# A nanobody meets a phenylalanine on acylphosphatase

A phenylalanine sits on a helix of an Actinomycetes acylphosphatase, an oily ring among charged neighbours. This enzyme is our target, and the binder is a nanobody. Every structure and binding effect described here is computed, not measured.

Target sequence: MDDVIRRRALVHGSVQGVGFRFSTEGEADRLEVGGFVRNLRDGTVEVEVEGRPDRVALLLEWLREGPRGARVDRVDVSEVEPVGESAFETRH

Starting nanobody: QVQLVESGGGMVQPGGSLRLSCAASGFPFSNADSSWVRRAPGKGPEWVSTIDESGDTPDYADSVKGRFTISRDNAKNTLYLQMNSLKPEDTALYYCAKHGHGSGKRMWYWGQGTQVTVSS

In silico complex, binder last:
Amino acid sequence: MDDVIRRRALVHGSVQGVGFRFSTEGEADRLEVGGFVRNLRDGTVEVEVEGRPDRVALLLEWLREGPRGARVDRVDVSEVEPVGESAFETRH
Amino acid sequence: QVQLVESGGGMVQPGGSLRLSCAASGFPFSNADSSWVRRAPGKGPEWVSTIDESGDTPDYADSVKGRFTISRDNAKNTLYLQMNSLKPEDTALYYCAKHGHGSGKRMWYWGQGTQVTVSS
Repeated sequence: MDDVIRRRALVHGSVQGVGFRFSTEGEADRLEVGGFVRNLRDGTVEVEVEGRPDRVALLLEWLREGPRGARVDRVDVSEVEPVGESAFETRH
Repeated sequence: QVQLVESGGGMVQPGGSLRLSCAASGFPFSNADSSWVRRAPGKGPEWVSTIDESGDTPDYADSVKGRFTISRDNAKNTLYLQMNSLKPEDTALYYCAKHGHGSGKRMWYWGQGTQVTVSS
């Protein structure tokens, strides 16, 4: 029973230019989840994360804190279909 | 064994410049993004800059944009940080950092750091 889920998170606040993408990659590697992180033009950080439900939940919880220097005001989470992505990448 | 060795730090007055280098060995440096991170006295690590594996896509913390330039030389497995217009708040121990892919395993690697001190 190795369920795989994927979630999309939009991270709001003072979250760009503070190493959010760098730190999210580190956390995703530690948790062994796939997906991506990128900055959006509206100032938010978009994360899609895919993997075991318990590991995805841990990453989503980490996003509510973020790296030192960030102020996370809100994380909007939605369900998306898994795509079989095992690597985690920074996108542009 | 994986090694990252930073160099080029020193003491400079405000407005000065330094060029940091990070020599990598024991893993393929060109397989992932490479980053500079700094740790000021009494503070946790702060991300400074990242450059992609090709060297074409640099990114910077807002606090250093326009003053610092990251670059890499993949033939020499070396990462650089050109720091101009230095300020006292840039005083920190500077590390290079990298995700490695040893045997299908991603890991963070850090050097020992090079000290940058900006004071009048």

Residues are numbered sequentially along each chain, not by an antibody scheme. The ring is target F22, and at the start it touches binder S35, V37, W47 and W108. Along the same helix, target R21 forms a salt bridge with binder D59, and target D29 forms one with binder R106.

A script chooses edits in the nanobody's binding loops, CDR1, CDR2 and CDR3. Each design is built on the best so far, the working design, and compared with it.

## Around the target's F22 and D29

Q: Is the S35F+W108I design predicted to bind more tightly than the starting nanobody?

A: No, less tightly. Binder S35 in CDR1 and W108 in CDR3 both rest against target F22, and W108 also covers target G26. With a bulky ring added at one position and removed at the other, the nanobody has no reliable placement. The fit around F22 may be disturbed, but neither edit can be singled out.

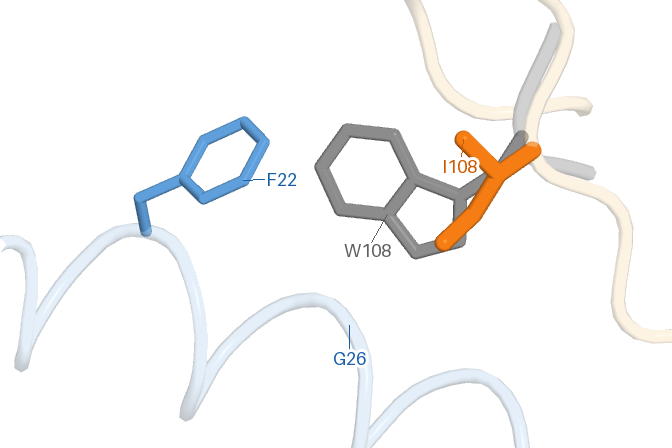
W108I laid onto the earlier pose, with the old side chain gray, the new one orange, and target F22 and G26 blue. Only one of the repeated predictions is pictured each time, with dashes for its possible hydrogen bonds; the text goes by what most predictions agree on, which may be fewer bonds.

Q: What does D33S+T57V+R106Y do to predicted affinity?

A: It lowers it. D33S removes a negative charge near target E25, which looks helpful on paper. However, T57V changes a CDR2 residue touching target H92, and R106Y removes the charge paired with target D29. The resulting complex is too uncertain to show which matters.

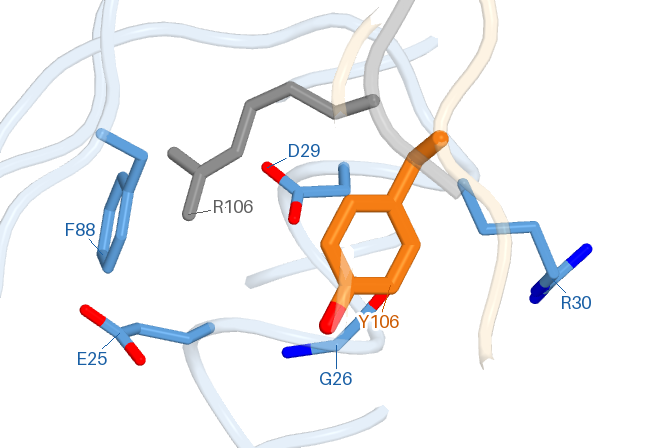
R106Y laid onto the earlier pose, near target E25, D29 and F88.

Q: Does R106H cost us anything in modelled binding?

A: No cost; it holds about level. The CDR3 histidine loses the salt bridge but still touches target D29, and binder H99 gains contact with that aspartate. Packing may therefore make up for the charge pair here. With no clear gain, R106 stays.

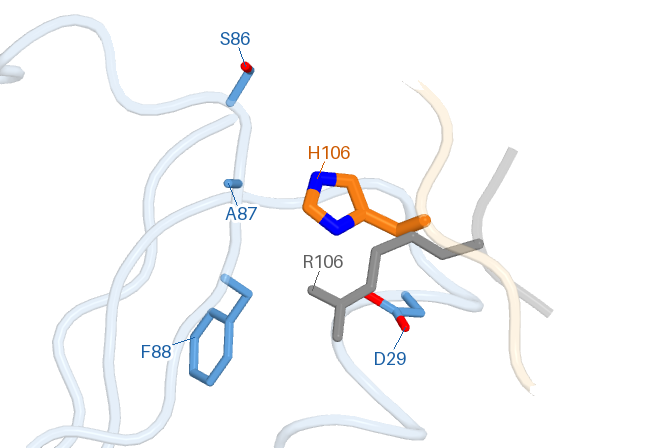
R106H beside target D29, S86, A87 and F88.

Q: If we make D33L+S35G+T57S, does predicted binding suffer?

A: Yes, it suffers. Leucine replaces the acid near target E25, while the other edits trim side chains that meet target F22 and H92. Lost packing could outweigh any relief from repulsion, though there is no dependable structure to check this against.

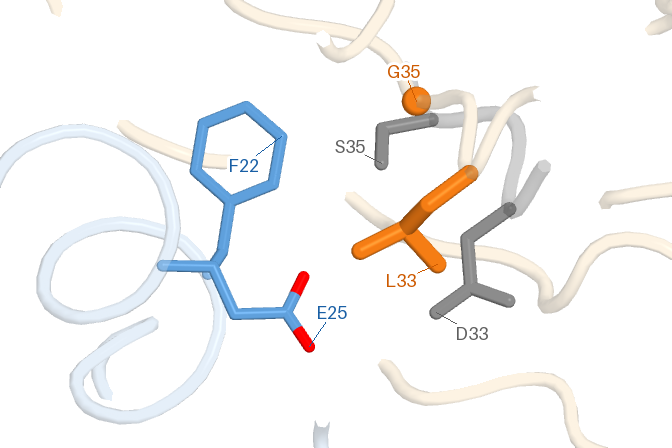
D33L+S35G near target F22 and E25.

Q: Is S35L+R106L expected to bind more tightly than the working design?

A: No, less tightly. Leucine at binder position 35 seems a natural partner for target F22, but at 106 it offers target D29 neither charge nor a hydrogen bond. The binder's position becomes uncertain, and the two effects cannot be separated.

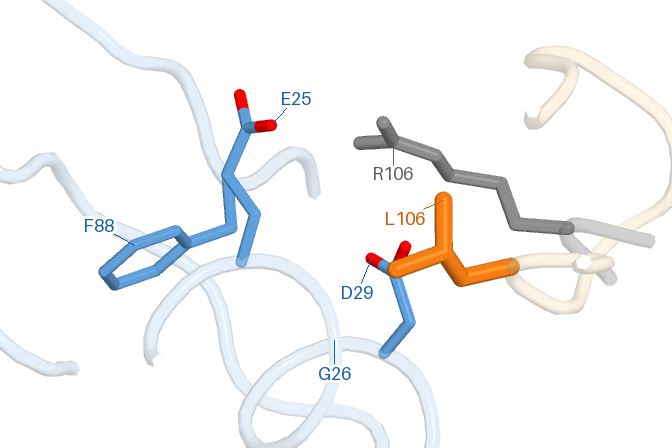
R106L laid onto the earlier pose, near target E25, D29 and F88.

## Along the helix from R21

Q: What does D59Y do to computed affinity?

A: It lowers it. Binder D59 in CDR2 pairs with the positive charge of target R21. Tyrosine is neutral and much larger, and with it no convincing complex emerges. Because this edit stands alone, it suggests that a small acid suits this spot.

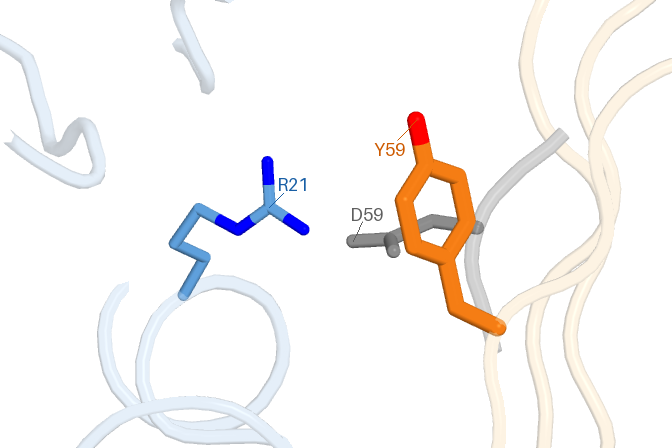
D59Y beside target R21.

Q: Does D59Y+H99R cost any predicted binding?

A: Yes, some is lost. Binder H99 in CDR3 lies against target E25, so arginine could in principle add a salt bridge. Yet the design also gives up the bridge to target R21 and finds no clear docking position. Since D59Y is harmful alone, we learn only that H99R does not rescue it.

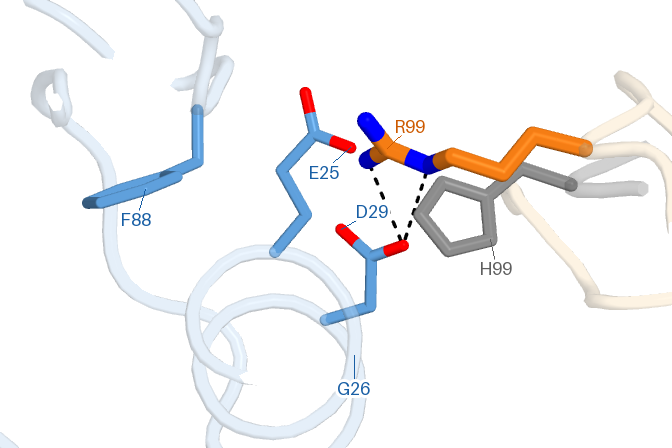
H99R near target E25, G26, D29 and F88.

Q: Would modelled binding suffer with W108H?

A: No, it holds steady. The binder's tryptophan touches target F22 and G26, whereas the smaller histidine makes no lasting contact. The large ring appears dispensable in this setting, but nothing is gained, so the starting nanobody remains the working design.

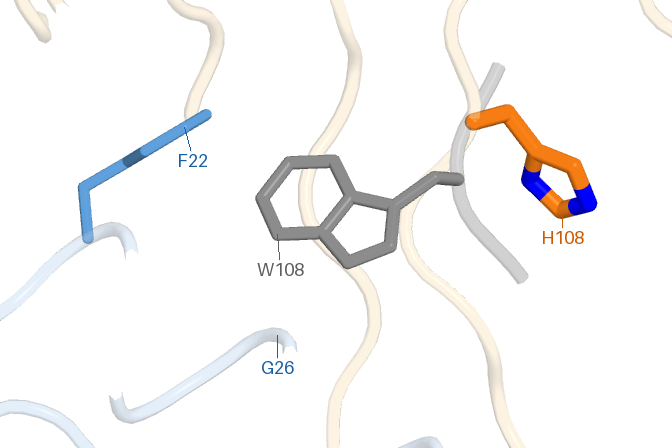
W108H near target F22 and G26.

Q: Is S35Q+M107G predicted to bind more tightly than the working design?

A: Yes, more tightly. Binder M107 in CDR3 has no stable contact, but its glycine replacement hydrogen-bonds through the backbone to target D29. Glycine's flexibility may let the loop settle against the helix. Binder Q35 only grazes target F22 and E25, while binder D59 gains packing against target R21 and a hydrogen bond to target N39. Neither edit can claim sole credit, and both enter the working design.

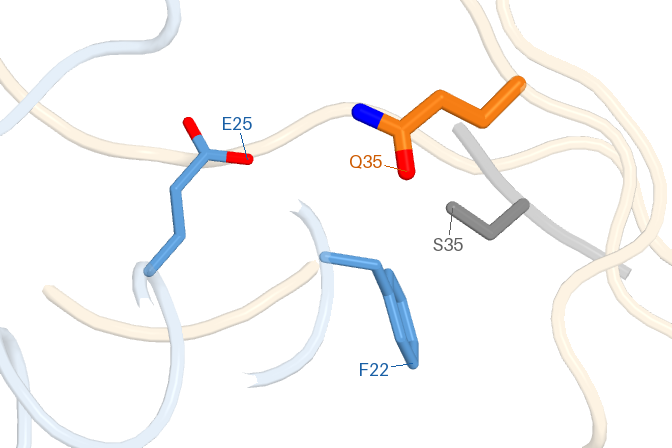
S35Q beside target F22 and E25.

## The helix's charges and the H92 edge

Q: What does H99F do to predicted affinity?

A: It lowers it sharply. In the new working design, binder H99 lies against target E25 and D29 and hydrogen-bonds to D29. Phenylalanine keeps a ring but cannot make that bond, and the complex becomes unreliable. A purely oily group is probably a poor neighbour for two acids.

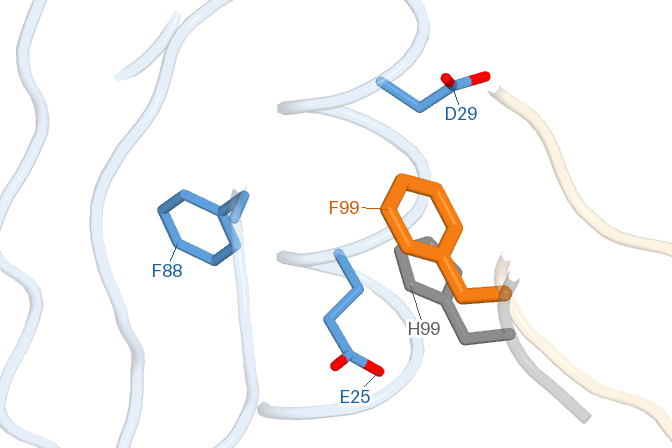
H99F among target E25, D29 and F88.

Q: Does Q35D+D59S+H99P cost us computed binding?

A: Yes, a great deal. Q35D puts an acid near target E25, D59S removes the charge facing target R21, and H99P removes a side chain bonded to target D29 while constraining the backbone. Any of these could contribute, and no trustworthy structure remains to tell them apart.

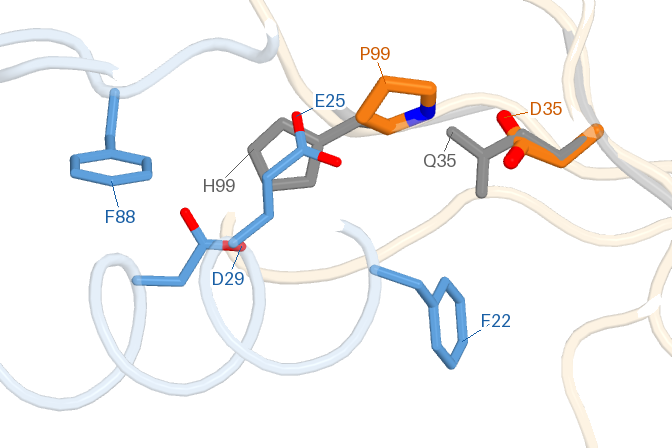
Q35D+H99P laid onto the earlier pose, near target F22, E25 and D29.

Q: If we make D59W, does predicted binding suffer?

A: Yes, badly. Binder D59 now engages both target R21 and target N39, on a neighbouring strand. Tryptophan cannot reproduce a carboxylate's charge or compact shape, and the nanobody's placement is left in doubt. As with tyrosine, the likely cause is lost polar pairing, added bulk or both.

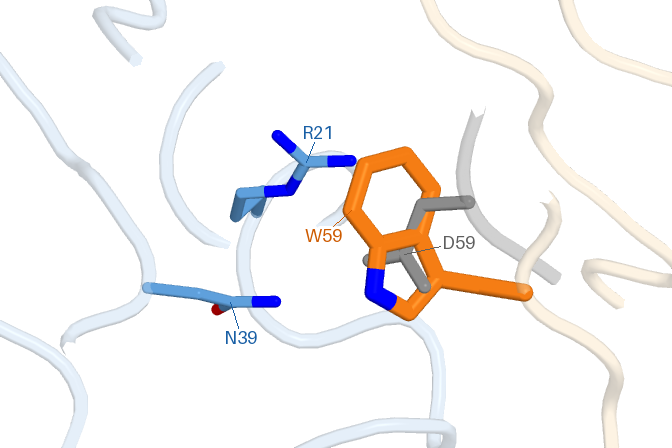
D59W beside target R21 and N39.

Q: Does the D33R design bind more tightly than the working design in the prediction?

A: No, less tightly. By now binder D33 in CDR1 touches and hydrogen-bonds to target H92. The longer arginine instead reaches target T90 and bonds to its backbone. Elsewhere, binder D52 loses touch with target H92, binder D59 loses its bond to target N39, and binder H99 leaves target E25. The new contact apparently does not repay those losses.

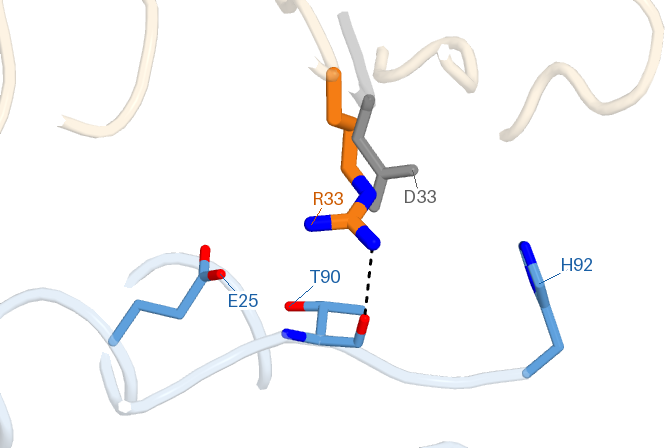
D33R near target E25, T90 and H92.

## Where CDR3 meets the helix and nearby loops

Q: What does H99G+R106K do to modelled affinity?

A: It lowers it steeply. Binder R106 bridges to target D29, touches target E32 and hydrogen-bonds to the backbone of target S86. Lysine keeps the charge but lacks arginine's broad, flat array of donors. Glycine, meanwhile, deletes the binder histidine that also holds D29. No credible complex results, and either edit could be responsible.

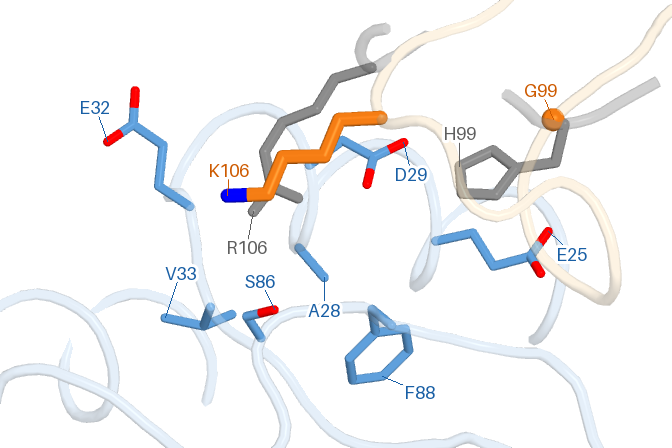
H99G+R106K near target E25, D29, E32 and S86.

Q: Does D52Y+R106K+G107D cost anything in predicted binding?

A: Yes, the loss is large. D52Y enlarges a CDR2 residue touching target H92, and R106K again reshapes the partner of target D29. G107D adds an acid just where the binder's backbone bonds to that aspartate. Repulsion or loop strain is plausible, but the geometry is too uncertain to assign blame.

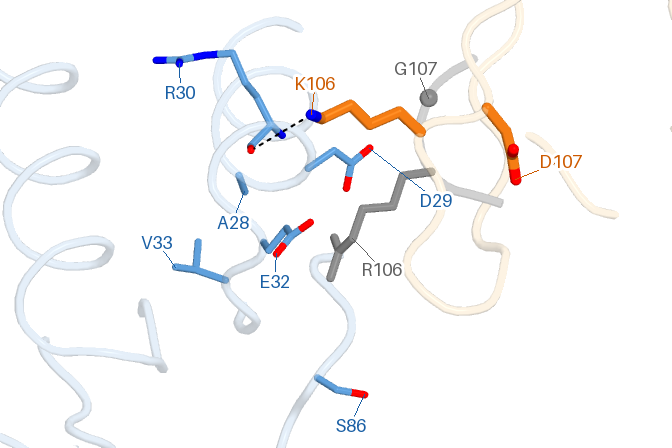
R106K+G107D near target D29, R30, E32 and S86.

Q: If we make W108H in the current working design, does computed binding suffer?

A: No, it actually improves. Binder W108 now lies against target F22 and E25. Histidine keeps both contacts and adds a hydrogen bond to E25, as suits a ring that is also polar. The same edit is neutral in the starting nanobody, so S35Q+M107G seems to have changed what this position can reach. W108H is carried forward.

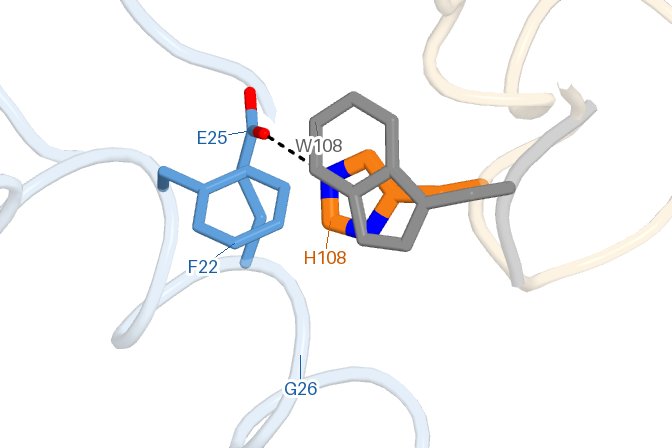
W108H beside target F22, E25 and G26.

Q: Is G100E+H101S+S103R expected to bind more tightly than the working design?

A: Yes, more tightly. Binder H101 touches target A87, and the smaller serine meets both A87 and F88. Binder E100 just brushes target D29, where glycine has no steady contact, and position 103 has no regular partner before or after. Binder R106 trades its contact with target E32 for a hydrogen bond to the backbone of target A28. CDR3 may be sitting more snugly, although the contacts do not reveal which edit is responsible. All three are kept.

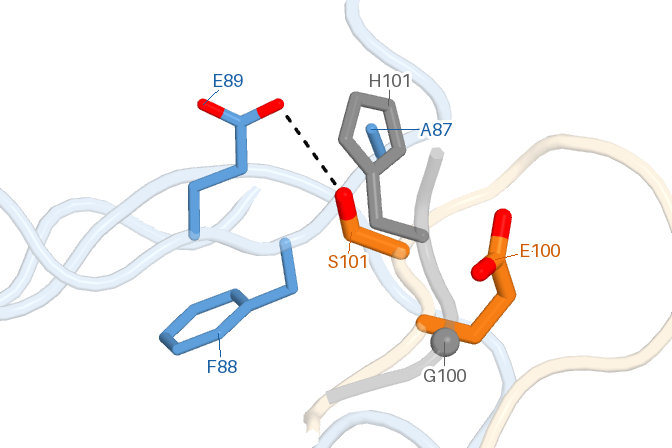
G100E+H101S near target A87, F88 and E89.

## The whole interface

The best design overall is S35Q+G100E+H101S+S103R+M107G+W108H. It is predicted to bind far better than the starting nanobody, and its interface is modelled with confidence.

Final sequence: QVQLVESGGGMVQPGGSLRLSCAASGFPFSNADSQWVRRAPGKGPEWVSTIDESGDTPDYADSVKGRFTISRDNAKNTLYLQMNSLKPEDTALYYCAKHESGRGKRGHYWGQGTQVTVSS

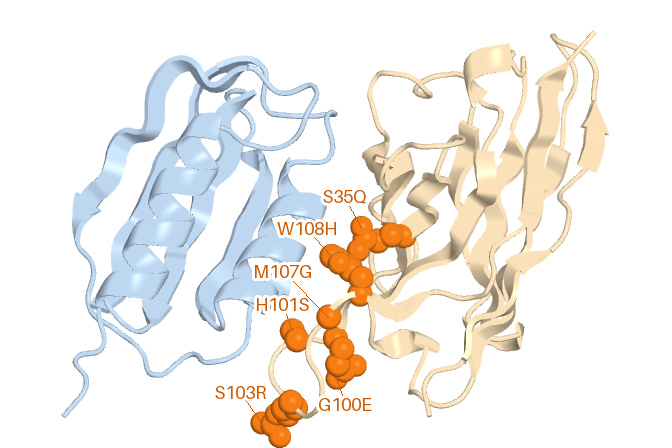
The final complex, with the target pale blue, the binder pale orange, and side chains that differ from the start as orange spheres.

What does this target want? The predictions favor a hydrophobic cradle for target F22, surrounded by well-placed polar groups. Binder framework residues V37, P45, W47 and W110 form the cradle, and binder D62 bonds backbone to backbone with target G17. None of these is edited, so their importance is inferred from contacts alone.

Along the helix, the predictions favor a small acid at binder position 59 for target R21, and hydrogen-bonding side chains, Q35 and H108, for target E25. Target D29 is met by the polar ring of binder H99 and the charge of binder R106, which also bonds to the target backbone at A28, V33 and S86. Small residues at binder positions 101 and 107 belong to improved designs, though always alongside other edits. At the edge, binder D33, D52 and T57 gather around target H92.

The clearest things to avoid, by these predictions, are large aromatics at binder position 59, phenylalanine at 99 and arginine at 33. Designs with oily side chains at 35, or with tyrosine, leucine or lysine at 106, also fare poorly, but those edits are only seen in combination. Around its phenylalanine, this target appears to prefer side chains that answer its charges and hydrogen bonds over ones that simply add bulk.